Student: A tryptophan stands out at the binding site of our target, the PqqA peptide chaperone from Campylobacterales. It is the only one in this sequence: MHKEKLIAVNNHFQLQFEKAQDCFVLLYPEGMVQLNQSAGEIMNQCDGTKNFNQIVETLEKKFDMSGLEKDVEAFFTEAFERKWVNYVD

The starting minibinder has 78 residues: SREELIRQFRGGEDPVEGGSPWGEDLPPENVERMSEEELERSYRAFERVRPKYPPEYRERFERSFRRLEELLEERRRR

How are its variants judged?

Tutor: Each is compared with the parent sequence, the best design so far. Every structure and outcome here comes from computational prediction, with nothing measured.

Student: Design 1 carries S1T, F9Y and R60G. The binder's Ser1 grazes target Gln37, Phe9 in helix 1 rests against target Ser38, Ile42, Met65 and Leu68, and Arg60 lies on target Pro29 and salt-bridges to Glu30.

Tutor: The set is predicted to be damaging. No reliable binding pose emerges, so any reason is an inference: perhaps the added hydroxyl suits a greasy patch poorly, or glycine loosens helix 3.

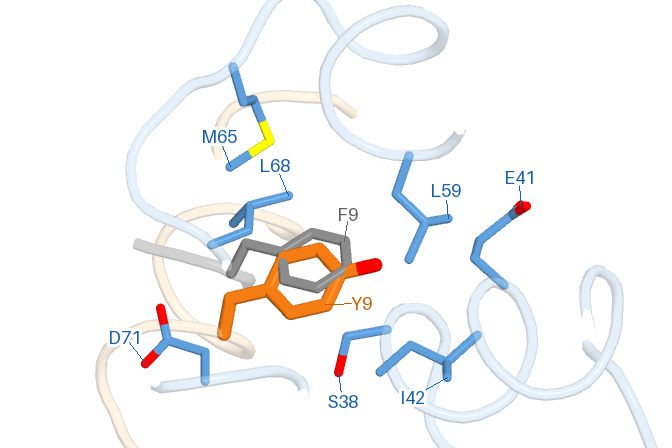
F9Y near target Ser38, Ile42 and Leu68, with the old side chain gray, the new one orange and target residues blue. Each close-up shows one of several predicted models, with close polar atoms joined by dashes; the text goes by what most predictions agree on, which may be fewer bonds.

Student: Design 2 has D25L and Y53L. Asp25, on the binder's strand, hydrogen-bonds to target Tyr28 and pairs with Arg82. The loop residue Tyr53 touches target Leu27 and Tyr28 and bonds to the backbone of Tyr28 and Gly31.

Tutor: These are predicted to be severely damaging, leaving the binder's placement uncertain. Leucine cannot supply either side chain's polar bonds, which may be why.

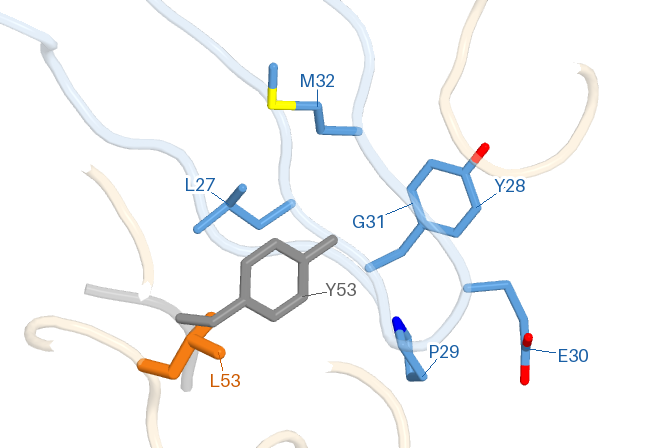
Y53L beside target Leu27, Tyr28 and Gly31.

Student: What about W22T and G23L in design 3? The binder's loop residue Trp22 nestles among target Ala39, Ala74, Phe75, Glu78 and Trp84, with a backbone bond to Asn36. Gly23 skims the target from Val33 to Asn36.

Tutor: The pair is predicted to be damaging, and the pose is unresolved. Threonine probably underfills the pocket, while leucine may crowd the target's strand.

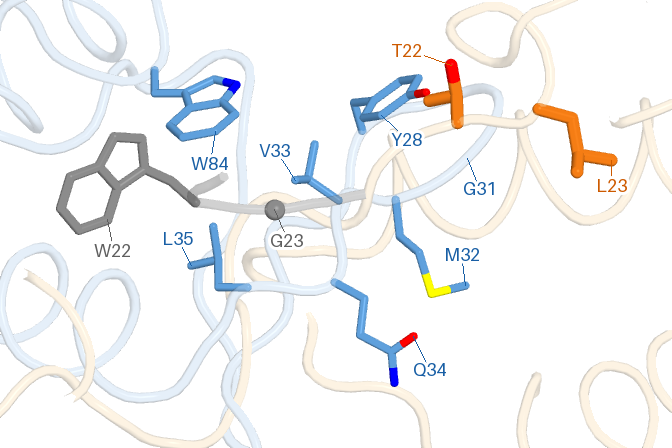
W22T and G23L laid onto the parent's pose, near target Val33, Gln34, Leu35 and Trp84.

Student: Design 4 makes F46R and Y57F. Phe46 in helix 2 covers target Gly31 and Met32. Tyr57 in helix 3 meets target Tyr28 and Pro29 and hydrogen-bonds to the His12 backbone.

Tutor: The prediction is damaging, with no dependable complex. A charge beside methionine or the missing hydroxyl could be responsible.

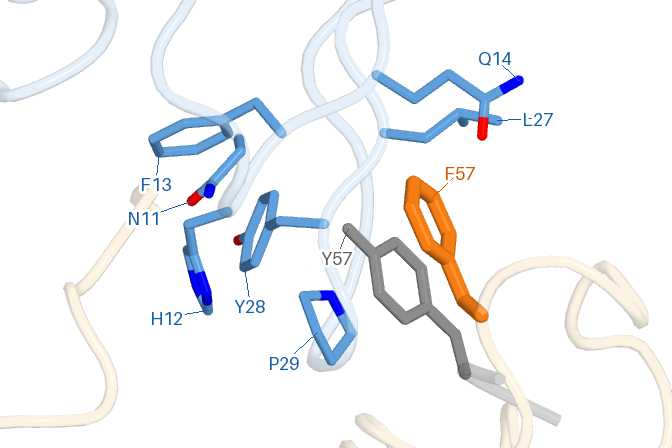
Y57F near target His12, Tyr28 and Pro29.

Student: Design 5 combines W22F, in the pocket by target Trp84, with R60N, replacing the arginine paired with target Glu30.

Tutor: This too is predicted to be damaging, and no clear pose forms. The smaller ring and the removed charge are both plausible causes.

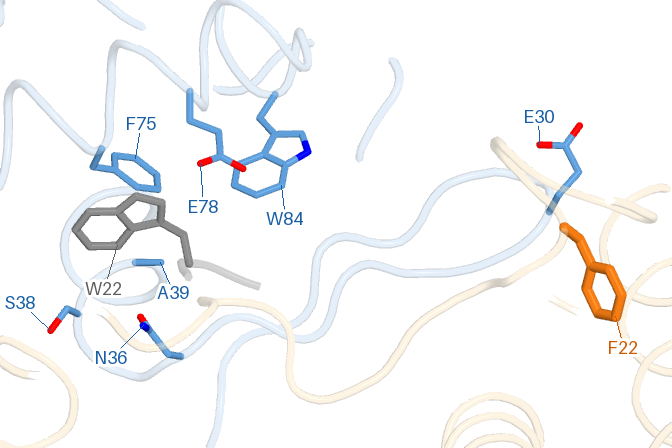
W22F overlaid on the parent's pose, among target Ala39, Phe75 and Trp84.

Student: Design 6 puts W22V in that pocket and adds A45Y, where the helix 2 alanine touches target Met32.

Tutor: Together they are predicted to be damaging. With the pose uncertain, I can only suggest that valine is too small or tyrosine too bulky.

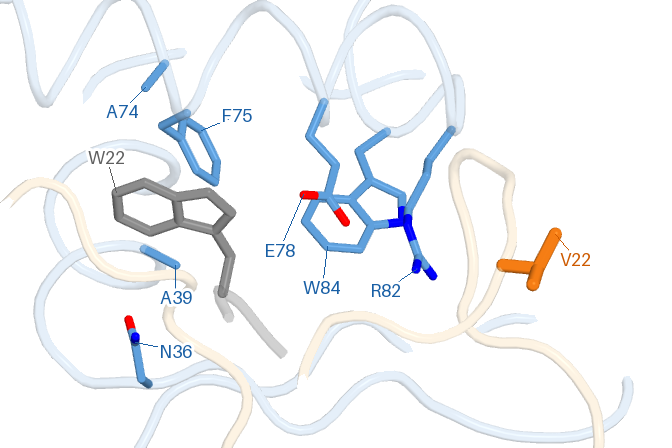
W22V placed on the parent's pose, near target Ala74, Phe75 and Trp84.

Student: Design 7 has Y57V and S64H. In helix 3, Tyr57 and Ser64 bond to the target backbone at His12 and Glu30, respectively.

Tutor: A damaging effect is predicted, without a settled pose. Valine lacks tyrosine's reach, and histidine may not fit where serine does.

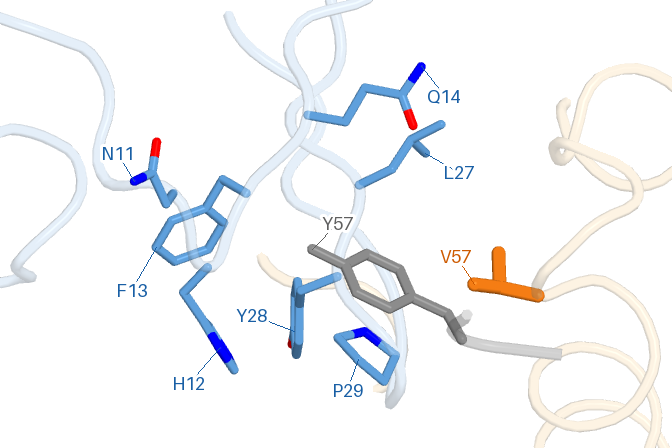
Y57V beside target His12, Tyr28 and Pro29.

Student: Design 8 brings I6E, F9M and L26I. Ile6 touches target Met65, and Phe9 occupies the patch around target Ile42 and Leu68. The strand residue Leu26 lies against target Met32 and Gln34, with a backbone bond to Met32.

Tutor: This is predicted to be strongly advantageous and becomes the parent sequence. Glu6 and Ile26 keep their predecessors' contacts, while Met9 meets target Ser38, Ile42 and Asp71. The salt bridges from binder Asp25 and Lys52 to target Arg82 and Glu18 disappear. Flexible methionine may fit better than a rigid ring, but no mutation can be credited alone.

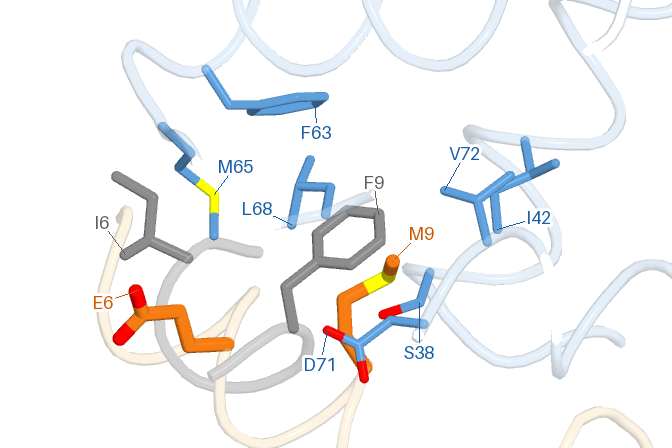
F9M and I6E near target Ser38, Ile42, Met65 and Asp71.

Student: Design 9 makes E6I, reverting the residue on target Met65, and W22L, in the pocket by target Trp84.

Tutor: Against the new parent, it is predicted to be severely damaging, with no trustworthy pose. Leucine probably cannot replace tryptophan's broad surface, though the reversion may also cost something.

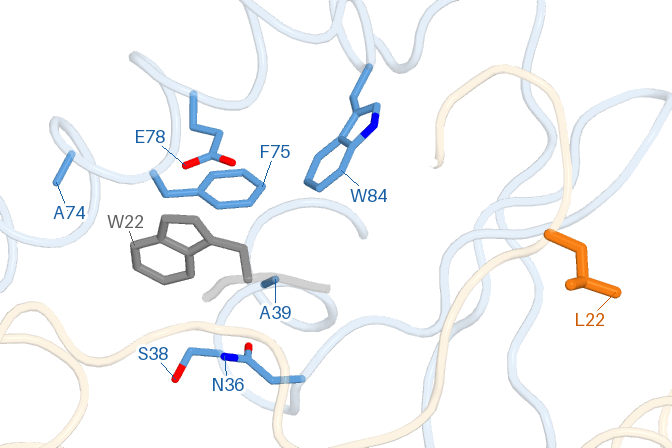
W22L superimposed on the parent's pose, among target Ala39, Phe75 and Trp84.

Student: Design 10 changes a loop with K52L and Y53L. Lys52 now has a backbone bond to target Gln16, and Tyr53 still bonds to target Tyr28 and Gly31.

Tutor: The prediction is strongly damaging, and the interface is unresolved. Both designs containing Y53L fare badly, suggesting that the tyrosine matters, although neither isolates it.

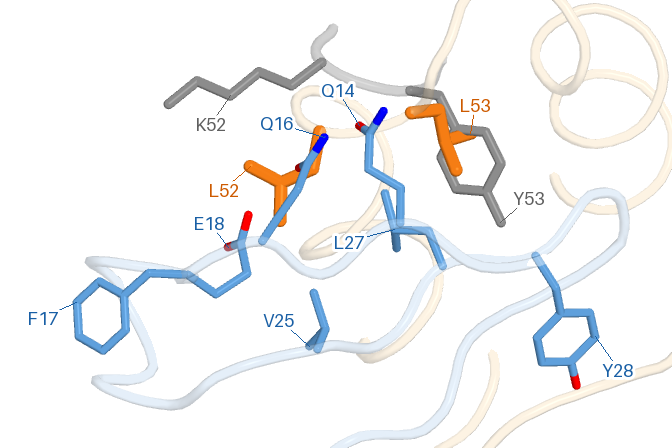
Y53L and K52L laid onto the parent's pose, near target Gln16, Glu18, Leu27 and Tyr28.

Student: And design 11, with P21Y and R48Q? The backbone of the loop residue Pro21 bonds to target Asn36, and Arg48 in helix 2 leans on target Gln21.

Tutor: They are predicted to be highly damaging. The binder has no convincing placement, and those modest contacts do not explain so large a loss.

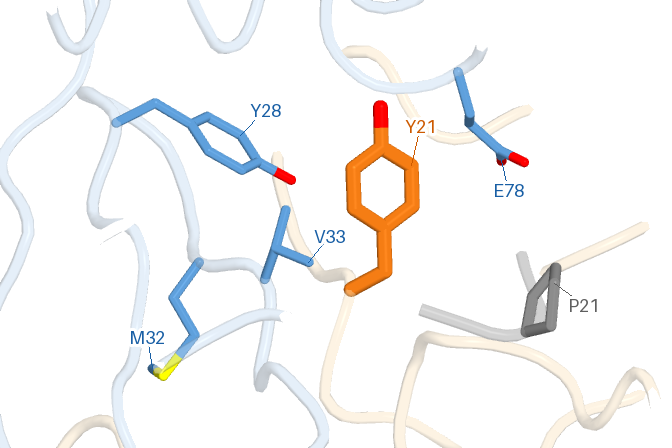
P21Y overlaid on the parent's pose, with target Tyr28, Met32, Val33 and Glu78.

Student: Design 12 carries E6R, F46G and F61L. Glu6 touches target Met65, Phe46 covers target Gly31 and Met32, and Phe61 in helix 3 shares a backbone bond with target Pro29.

Tutor: The combination is predicted to be severely damaging, with no reliable pose. Glycine may strip away packing and weaken helix 2, but the other mutations could contribute.

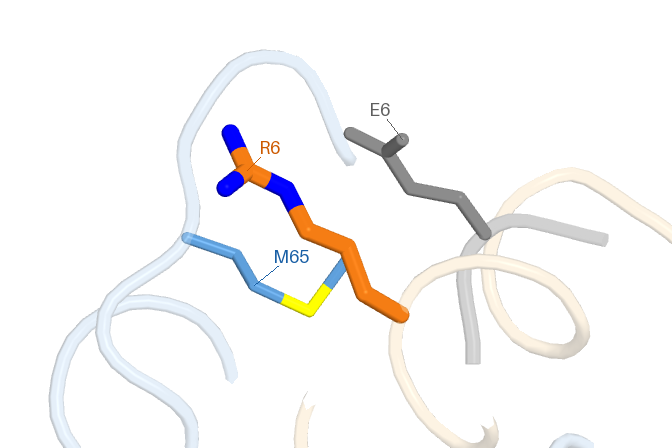
E6R beside target Met65.

Student: Design 13 has P21K and V49Y. Pro21 bonds to target Asn36, and Val49 in helix 2 sits against target Glu18 and Met32.

Tutor: These are predicted to be advantageous, and both enter the parent sequence. Lys21 keeps the backbone bond, and Tyr49 adds target Val25 to valine's contacts. The binder's Asp25 and Lys52 regain their salt bridges and Leu5 reaches target Glu41, though some contacts with target Tyr28 and Gln34 go. The gain may reflect these wider adjustments.

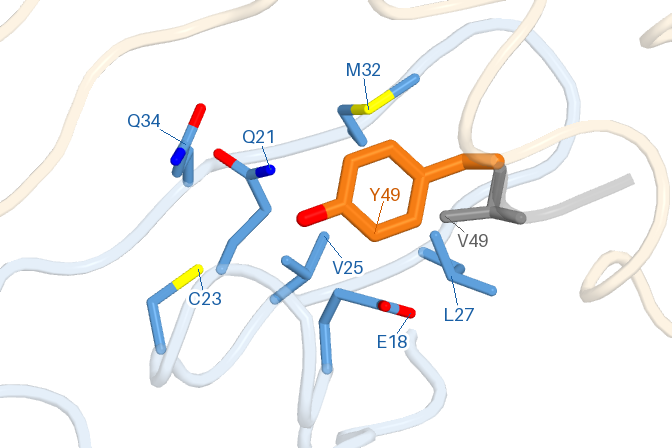
V49Y near target Glu18, Val25 and Met32.

Student: Design 14 makes M9Q, R10N and Y57R. Met9 lies by target Ile42, Arg10 salt-bridges to target Asp71 and bonds to the Ser66 backbone, and Tyr57 engages target His12, Tyr28 and Pro29.

Tutor: A severely damaging result is predicted, with the pose in doubt. Giving up nonpolar packing, a charge pair and an aromatic ring together is probably too much.

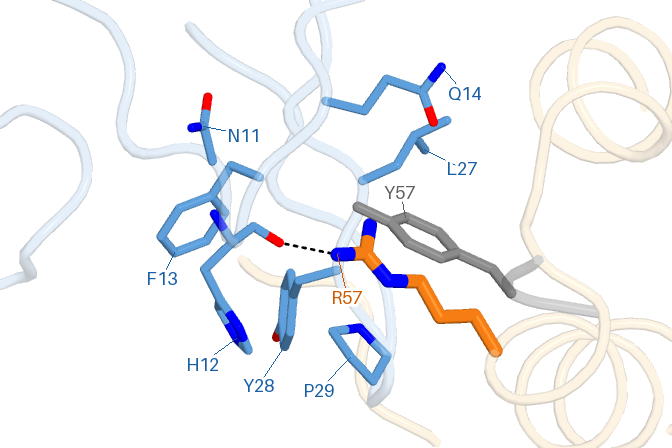
Y57R near target His12, Tyr28 and Pro29.

Student: Design 15 pairs Y57F with S64Y. Tyr57 bonds to the target's His12 backbone, and Ser64 now rests on target Glu30.

Tutor: This is predicted to be strongly damaging and gives no clear complex. Every Tyr57 replacement so far removes the hydroxyl, hinting that its bond matters, but a bulky residue 64 could also interfere.

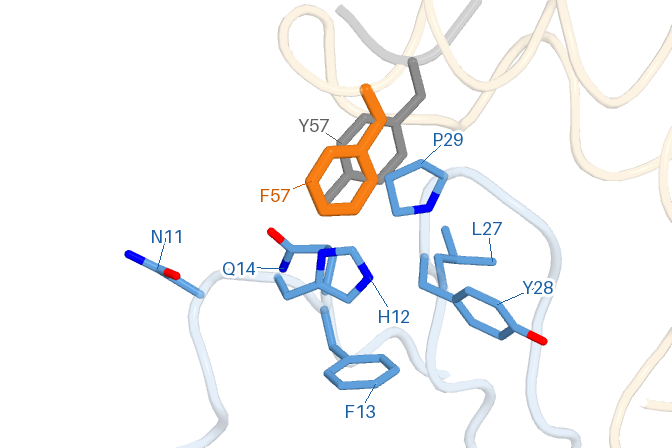
Y57F beside target His12, Leu27, Tyr28 and Pro29.

Student: Design 16 has F46L and Y49V. Phe46 covers target Gly31 and Met32, while Tyr49 touches target Glu18, Val25 and Met32.

Tutor: The pair is predicted to be advantageous and is carried forward. Leu46 and Val49 both touch target Met32, and Val49 keeps target Glu18. Binder Asp25 regains target Tyr28, Ile26 regains target Gln34, and Pro54 reaches target Leu27, while Lys52 loses its bond to target Gln16. Smaller side chains may let the binder settle better. Since valine returns, tyrosine at 49 appears dispensable.

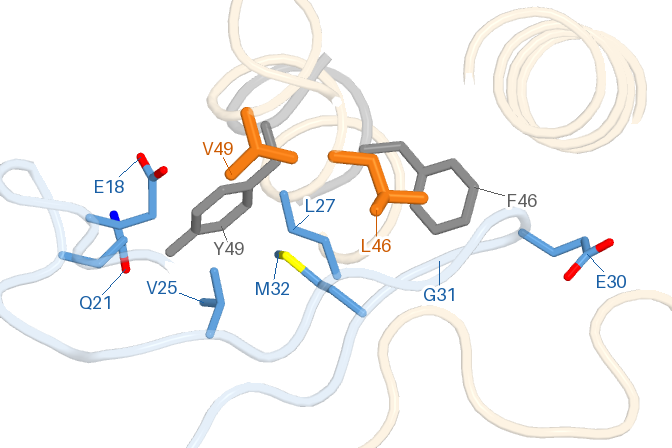
Y49V and F46L near target Glu18, Val25, Gly31 and Met32.

Student: Design 17 makes W22F, in the pocket by target Trp84, and V49L, where valine meets target Glu18 and Met32.

Tutor: It is predicted to be severely damaging. Phe22 keeps tryptophan's partners, but Leu49 has no consistent contact. Binder Leu5 and Gln8 also stop packing against target Gln37, and Leu5 leaves target Glu41. Leucine may be the wrong shape, or phenylalanine may fill the pocket less fully.

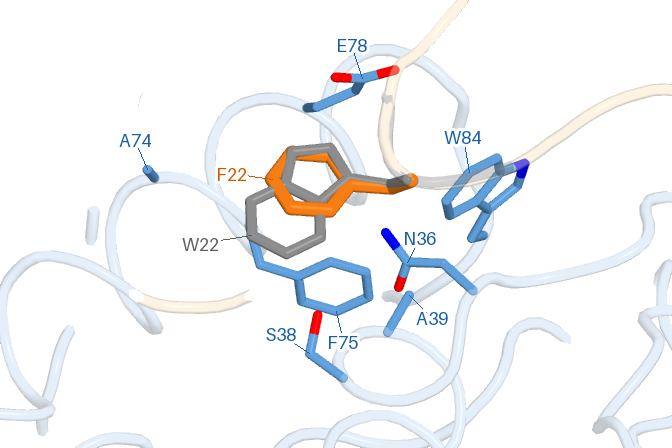
W22F among target Ala39, Ala74, Phe75, Glu78 and Trp84.

Student: Which design is best overall?

Tutor: Design 16, which is predicted to be far better than the start and has a confidently modelled interface. It retains I6E, F9M, P21K, L26I and F46L: SREELERQMRGGEDPVEGGSKWGEDIPPENVERMSEEELERSYRALERVRPKYPPEYRERFERSFRRLEELLEERRRR

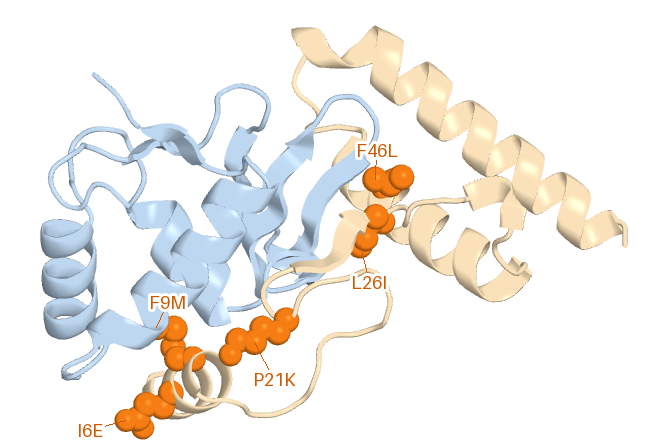
The final complex, with the target pale blue, the binder pale orange and side chains that differ from the start as orange spheres.

Student: So what does this target want from a binder?

Tutor: Mutations always come in groups here, so individual preferences are inferences. The predictions favor tryptophan at binder position 22, in the pocket by target Phe75 and Trp84, followed by a strand whose Glu24 and Ile26 pair with the backbone of target Gln34 and Met32. They favor tyrosines at 53 and 57, which combine packing around target Leu27 and Tyr28 with hydrogen bonds to the target backbone.

They also favor moderately sized nonpolar side chains, with Met9 against target Ile42, and Leu46 and Val49 against target Met32. Around these, binder Arg10, Asp25 and Lys52 complement the charges of target Asp71, Arg82 and Glu18, and the best design carries Glu6 and Lys21. The predictions argue against shrinking Trp22, replacing either tyrosine, enlarging Gly23 or Ser64, and putting arginine or glycine at 46.